Fitting a nanobody to nitrogen regulation protein C

A surface that mixes oily and charged side chains poses an awkward problem: a binder gains by shielding hydrocarbon from water, but pays for any charge it buries without a partner. The site here, on nitrogen regulation protein C from Alcaligenaceae, is such a surface, mostly helical, with leucines lying among glutamates and lysines.

The target sequence is: MKTNSFNKKQATEKHVKANKADEENKLTNKNRPFTMDLMTNREREIFLLIKKGLTSKECAIALDLSVRTVEVHRTNLIQKYNVKNIVELVFRINQEERIKNKHP

The starting nanobody is: QVQLVESGGGLVQAGGSLRLSCVVSGSFSLALRQGWYRQAPGKQRELVAAIIVLGILRYVDSVKGRFTISKDNAKKTVYLQMNSLKPEDTADYFCNLKLGGPSGEDVWGQGTQVTVSS

The predicted pose of the binder on its target:
């Protein structure tokens, strides 16, 4: 009497539907992963230099690019990750890396 | 104040090997790019290999697979290992250091001659 009633409640489609809707909402709300895997090779190089504290001019010197080219890549990164600025991107990438290191 | 002294050049037969060294003296805050350039008689100076900050490596296509750039931070020395040398590698080889900061200094060594005989 007791266990049959409880098992049917737990097996209801309400639990399955709620989980599926939550996963779809996360994807459609642009909760994309903040990993460097989404960067092009050039974007990754520039991002890592910016993380080290280099200016756009210093990045240009290091990579033998124009400053304008570096700034285009910065803009592309901001748009790709839908962040307000590079500082937010650094923060979110670092945060995601800590989560990844906890769950190898 | 920052100075670069190259060594290791000389005469070598084709197919041979040389290792160039560049000792860096003086104090600086950040090296954006450390590298080797070369200039053959009548030619413009060209990049051979570079170490970019964070350890990114660059090579001119003609030396890929034959030359290896490296550094030893404890000795403040940048190396160019040159294997399978060819007569077209004959040139003066120059160490270069590009610094960050307001001045953005571009420092050069005096050069070391490499001559590859056929």
């Amino acid at each position: 009497m007791k266990t049959n009633s409880f098992n049917k409640k737990q097996a209801t489609e309400k639990h399955v539907k709620a989980n599926k809707a939550d996963e779809e909402n996360k994807l459609t709300n642009k909760n994309r992963p903040f990993t460097m895997d989404l960067m092009t090779n050039r974007e990754r190089e520039i991002f890592l230099l910016i993380k080290k504290g280099l200016t756009s001019k210093e990045c240009a010197i290091a990579l033998d690019l124009s400053v304008r080219t570096v700034e285009v890549h910065r803009t592309n990164l901001i748009q790709k990750y839908n962040v307000k600025n590079i500082v937010e991107l650094v923060f979110r990438i670092n945060q995601e890396e800590r989560i990844k290191n906890k769950h190898p | 104040q920052v100075q670069l002294v190259e060594s290791g050049g000389g005469l070598v037969q084709a197919g041979g090997s040389l290792r160039l060294s560049c000792v860096v003296s003086g104090s600086f805050s950040l090296a954006l790019r450390q590298g080797w350039y070369r200039q053959a008689p009548g030619k413009q100076r060209e990049l051979v290999a570079a170490i970019i900050v964070l350890g990114i490596l660059r090579y001119v296509d003609s030396v890929k697979g034959r030359f290896t750039i490296s550094k030893d931070n404890a000795k403040k020395t940048v190396y160019l290992q040159m294997n399978s040398l060819k007569p077209e590698d004959t040139a003066d080889y120059f160490c270069n250091l590009k610094l960050g900061g307001p001045s953005g200094e571009d420092v050069w060594g005096q050069g070391t001659q490499v001559t590859v005989s056929s």

Residues are numbered sequentially along each chain, not by an antibody convention. Every structure and change in binding described here is a prediction rather than a measurement.

At the start, the binder's CDR1 loop sets L32 against target L54, E58, I61 and A62. CDR2 supplies the hydrophobic I52, V53, L54 and I56, plus R58, which pairs with target E45. In CDR3, K98 rests on target I61 and the G101 backbone hydrogen-bonds to target E58.

The G104I variant outperforms the starting design in predicted binding. Glycine at this CDR3 position makes no lasting contact, whereas isoleucine lies against target K57 and I61, probably burying more nonpolar surface. This variant becomes the running best.

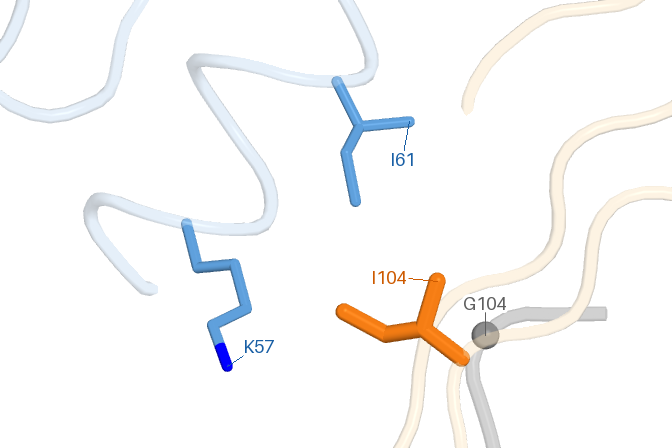
G104I beside target K57 and I61, with the old residue in gray, the new side chain in orange and target residues in blue. In every panel, a dashed line is a polar contact in that particular model; a bond that most other predictions lack is treated as absent in the text.

The binder is next changed by L54V in CDR2, and predicted binding improves. Valine touches the same target residues as leucine: L48, L49 and K52. Elsewhere, binder R33 now nestles against target A62 and binder V53 against target L54, so the shorter side chain may let the loops settle closer. The mutation joins G104I in the running best.

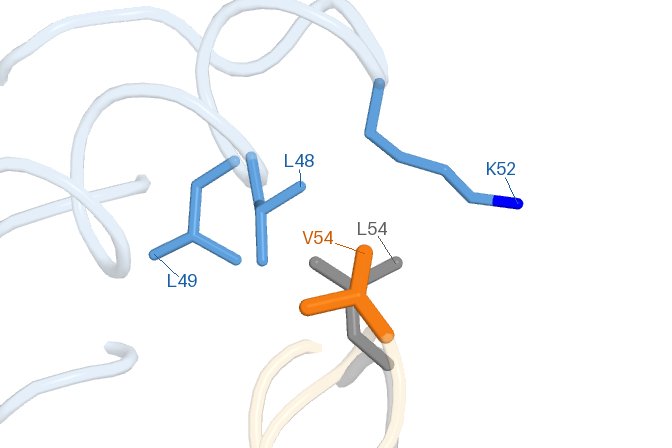
Binder mutation L54V with target L48, L49 and K52.

Following L30K in CDR1, the nanobody is predicted to bind about as strongly as before. Leucine only grazes target L54, while lysine forms a salt bridge with target E58. The new attraction may just repay the cost of drawing the charges out of water. L30 stays.

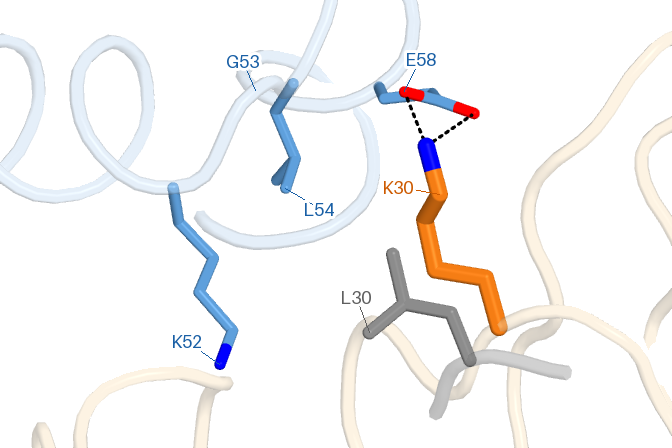
L30K with target K52, G53, L54 and E58.

The E105Y variant falls short of the running best in computed binding. Neither glutamate nor tyrosine holds a contact with the target from this CDR3 position, so the contacts do not explain the loss. The mutation is dropped.

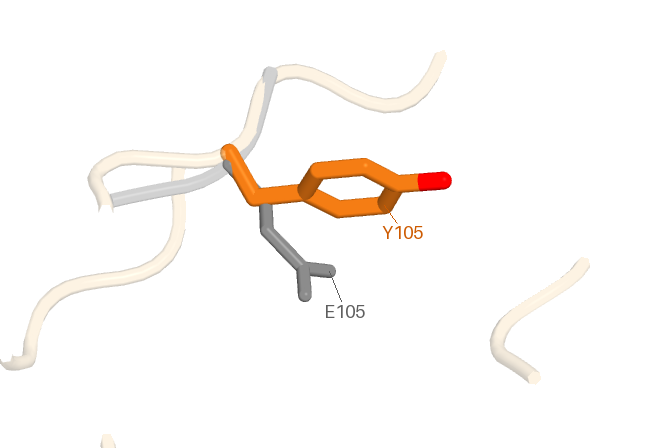
E105Y, with no target residue near enough to draw.

Changing CDR1 by L30K/R33A impairs predicted binding. K30 again pairs with target E58 and also leans against it. Binder R33 rests on target A62 and hydrogen-bonds to its backbone, and alanine does neither. Since L30K alone makes little difference, losing the arginine is the likely cause. Neither mutation is kept.

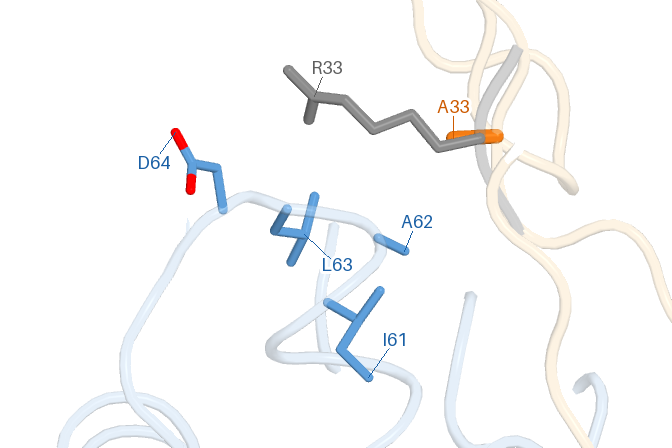
R33A with target I61, A62, L63 and D64.

With L32F, the modelled binding is about as strong as before. Phenylalanine covers the same target patch as leucine: L54, E58, I61 and A62. Around it, binder R33 gains a salt bridge to target D64, binder I104 reaches target E58, and binder I52 trades target L63 for L49. The interface seems to accommodate the ring without profiting from it, and L32 remains.

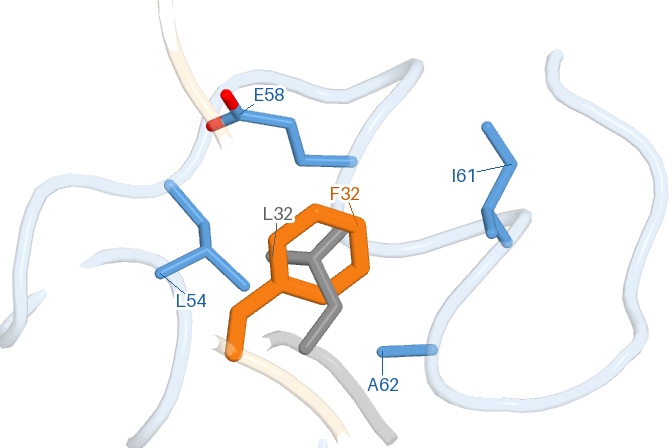
L32F with target L54, E58, I61 and A62.

The R33H variant is predicted to underperform the running best by a wide margin. Histidine merely brushes target A62 and lacks arginine's hydrogen bond to that backbone, while binder V53 loses touch with target L54. Together with the alanine result, this suggests that the position needs arginine's reach and hydrogen-bonding tip. R33 is retained.

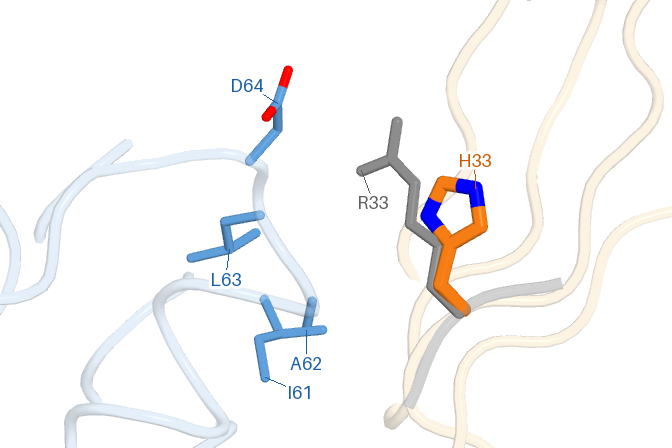
R33H with target I61, A62, L63 and D64.

The binder is changed by R58K in CDR2, with no net effect on predicted binding. Lysine preserves both the salt bridge to target E45 and the proximity to the positively charged target R42. Either long, positive side chain appears to serve, and the running best keeps arginine.

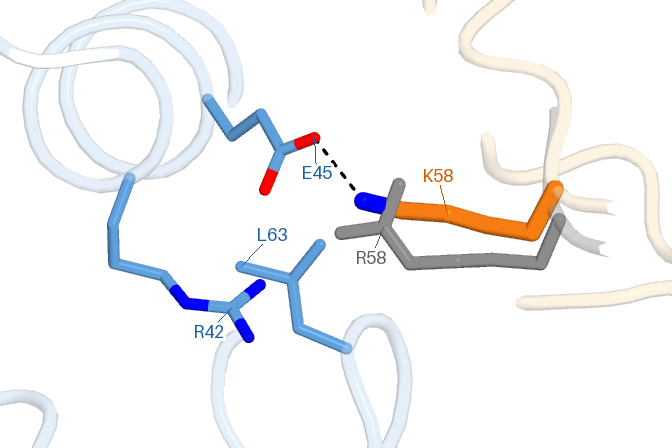
R58K with target R42, E45 and L63.

Following I56T, the nanobody is expected to bind more weakly. Isoleucine sits against target E45, which the smaller, more polar threonine scarcely reaches. Glutamate has a short hydrocarbon stem beneath its charge, and losing cover over that stem may explain the decline. The mutation is set aside.

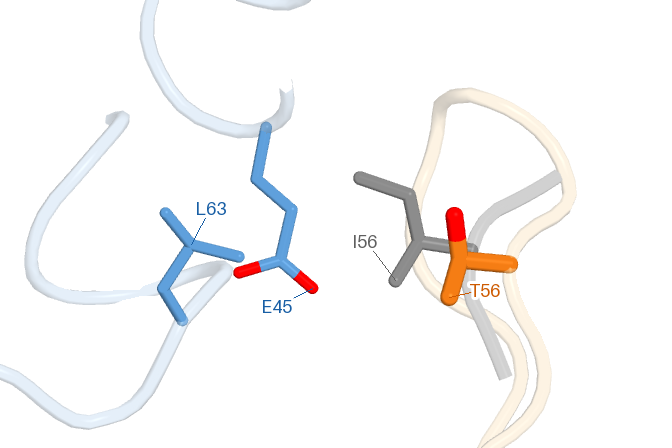
I56T with target E45 and L63.

The A31P/I56L variant roughly matches the running best in predicted binding. Position 31 in CDR1 has no persistent target contact as alanine or proline, and leucine at 56 takes over isoleucine's contact with target E45. Both changes look tolerable, though opposing effects could be cancelling. The pair is not carried forward.

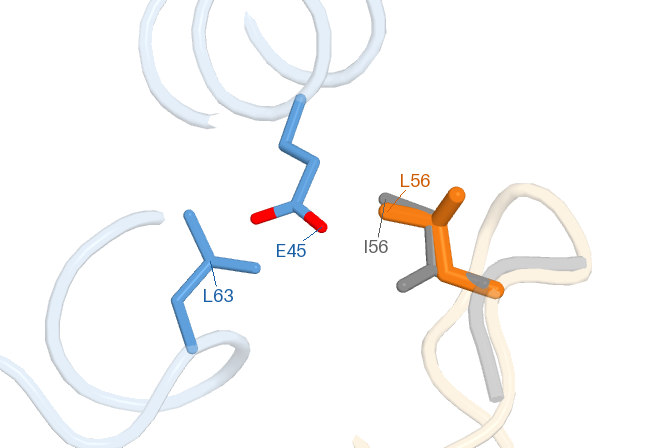
I56L with target E45 and L63.

Introducing V53P into CDR2 leaves computed binding about level. Valine touches target K52 and L54, whereas proline touches target L49 and K52. Binder I52 gains contact with target L49 as binder V54 loses it, and binder R33 no longer rests against target A62. This looks like an even reshuffle, and V53 stays.

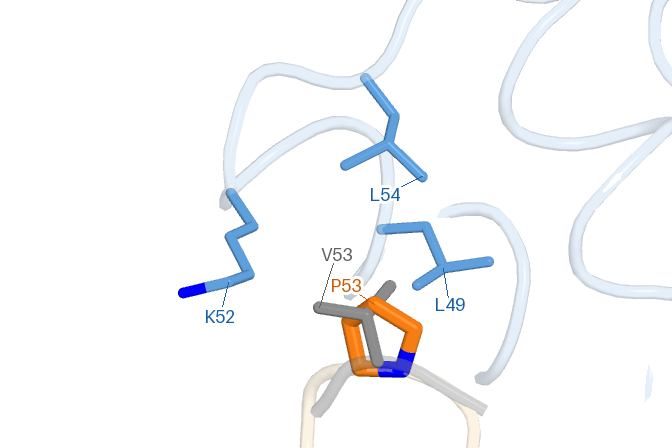
V53P with target L49, K52 and L54.

After L30F/I56M, the binder is predicted to hold the target more weakly. Phenylalanine at 30 skims target L54 and E58, where leucine skims only the former. Methionine at 56 keeps the contact with target E45 and adds L49. These contacts give no clear reason for the loss, and neither mutation can be blamed individually. Both are discarded.

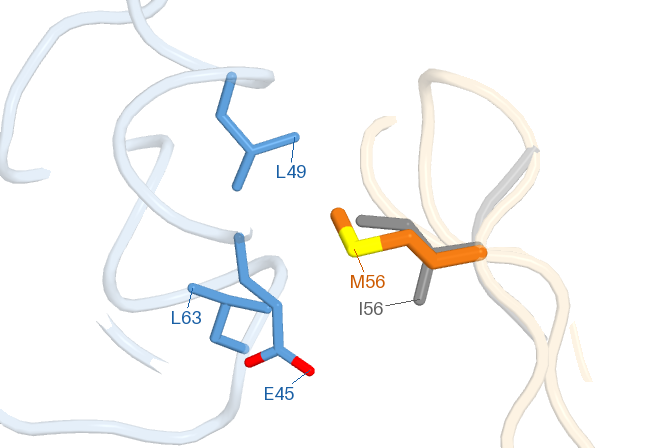
I56M with target E45, L49 and L63, the old binder overlaid on the new pose.

The L32D variant falls far below the running best in predicted binding. Leucine fits among target L54, E58, I61 and A62, but with aspartate the binder cannot be placed reliably, so there are no new contacts to read. A negative charge is plausibly unwelcome on a largely nonpolar patch that includes a glutamate. The variant is rejected.

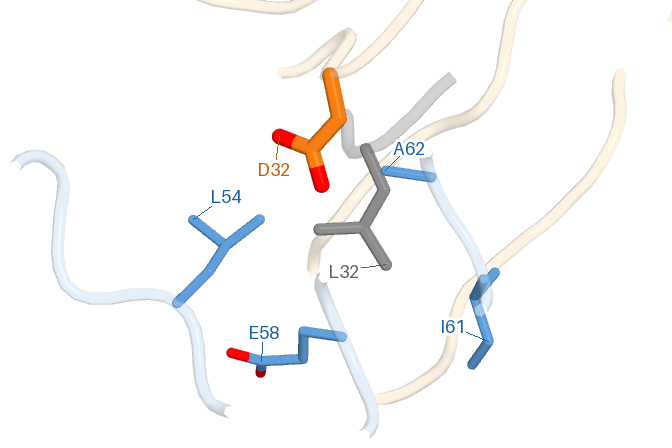
L32D with target L54, E58, I61 and A62.

The binder is changed by R58F, and a large loss of predicted binding follows. Phenylalanine gives up the salt bridge to target E45 and finds no stable contact in its place. Binder R33 also loses its hydrogen bond to the backbone of target A62. Given that lysine is tolerated, positive charge here seems worth more than any relief from repulsion by target R42. R58 stays.

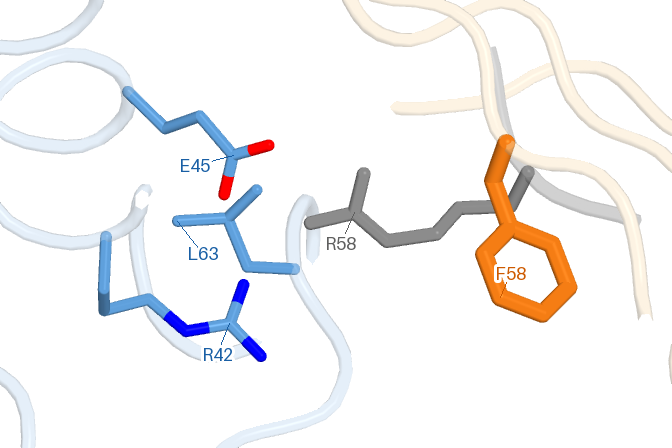
R58F with target R42, E45 and L63.

Following L32Y, the modelled binding is far weaker. Tyrosine meets target L54, E58, I61 and A62 just as leucine does, and binder I52 gains target L49, so the contacts alone do not account for the drop. Because phenylalanine is tolerated, suspicion falls on the added hydroxyl, which may be crowded or buried without a partner. Leucine is kept.

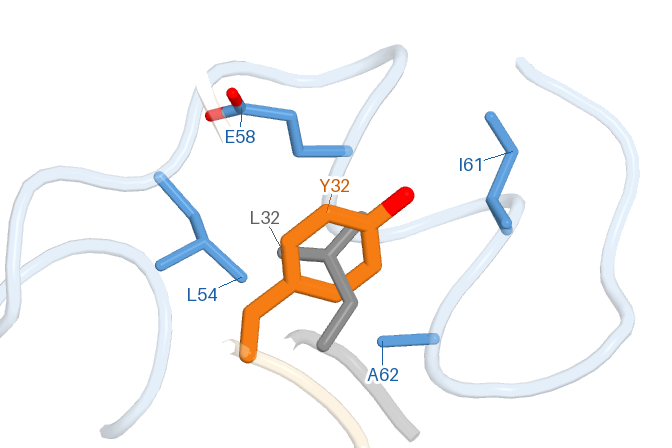
L32Y with target L54, E58, I61 and A62.

The L32E variant trails the running best badly in predicted binding. In place of leucine's fit against the target patch, no trustworthy arrangement of the complex emerges. Glutamate is longer than aspartate yet fares similarly, which points to charge and polarity rather than reach. The running best is unchanged.

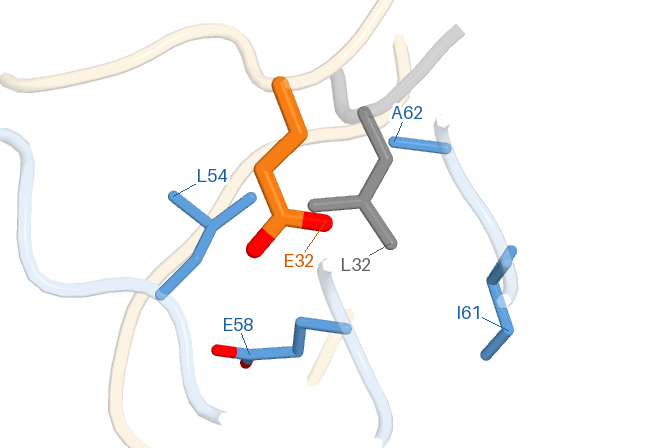
L32E with target L54, E58, I61 and A62.

Changing the binder by I56L/L99I enhances predicted binding. Leucine at 56 lies against target E45 as isoleucine does, and position 99 in CDR3 has no lasting target contact before or after. The contacts leave the gain unexplained. I56L is neutral when paired with A31P, but neither of the present mutations is tested alone, so the credit belongs to the pair. Both are kept.

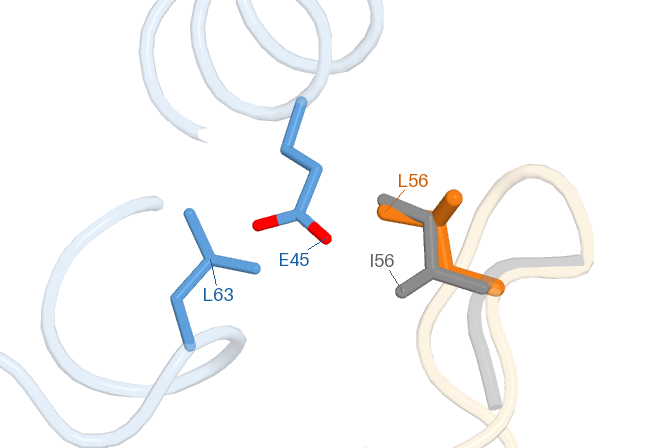
I56L, from the I56L/L99I variant, with target E45 and L63.

The best design overall is L54V/I56L/L99I/G104I. It is predicted to bind far better than the starting nanobody, with moderate confidence in the modelled interface.

Its sequence is: QVQLVESGGGLVQAGGSLRLSCVVSGSFSLALRQGWYRQAPGKQRELVAAIIVVGLLRYVDSVKGRFTISKDNAKKTVYLQMNSLKPEDTADYFCNLKIGGPSIEDVWGQGTQVTVSS

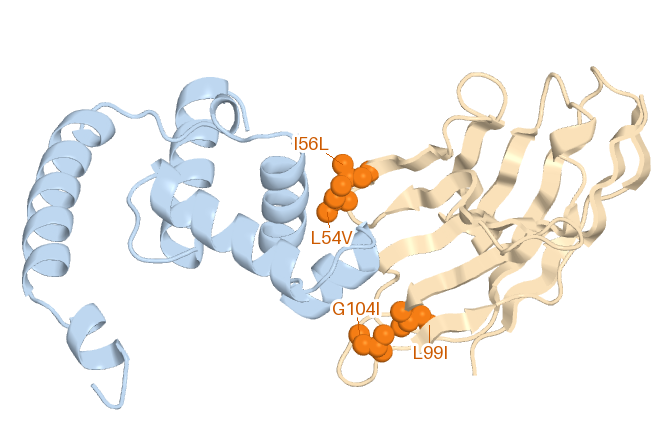
The whole final complex, with the target in pale blue, the binder in pale orange and side chains that differ from the start as orange spheres.

For this target, the predictions favor hydrophobic coverage supported by specific polar contacts. Binder position 32 needs a nonpolar side chain, leucine or phenylalanine, against target L54, E58, I61 and A62. Position 33 does best with arginine reaching the backbone of target A62, and position 58 needs arginine or lysine to pair with target E45.

Around these, the predictions favor branched hydrocarbon side chains: valine over leucine at binder position 54, beside target L49 and K52; leucine or isoleucine at 56, against target E45; and isoleucine at 104, against target I61. Binder L56 and I99 are favored as a pair. The changes to avoid most are acids or tyrosine at 32, shorter replacements for R33 and phenylalanine at 58. Threonine at 56, tyrosine at 105 and the L30F/I56M pair also cost predicted binding.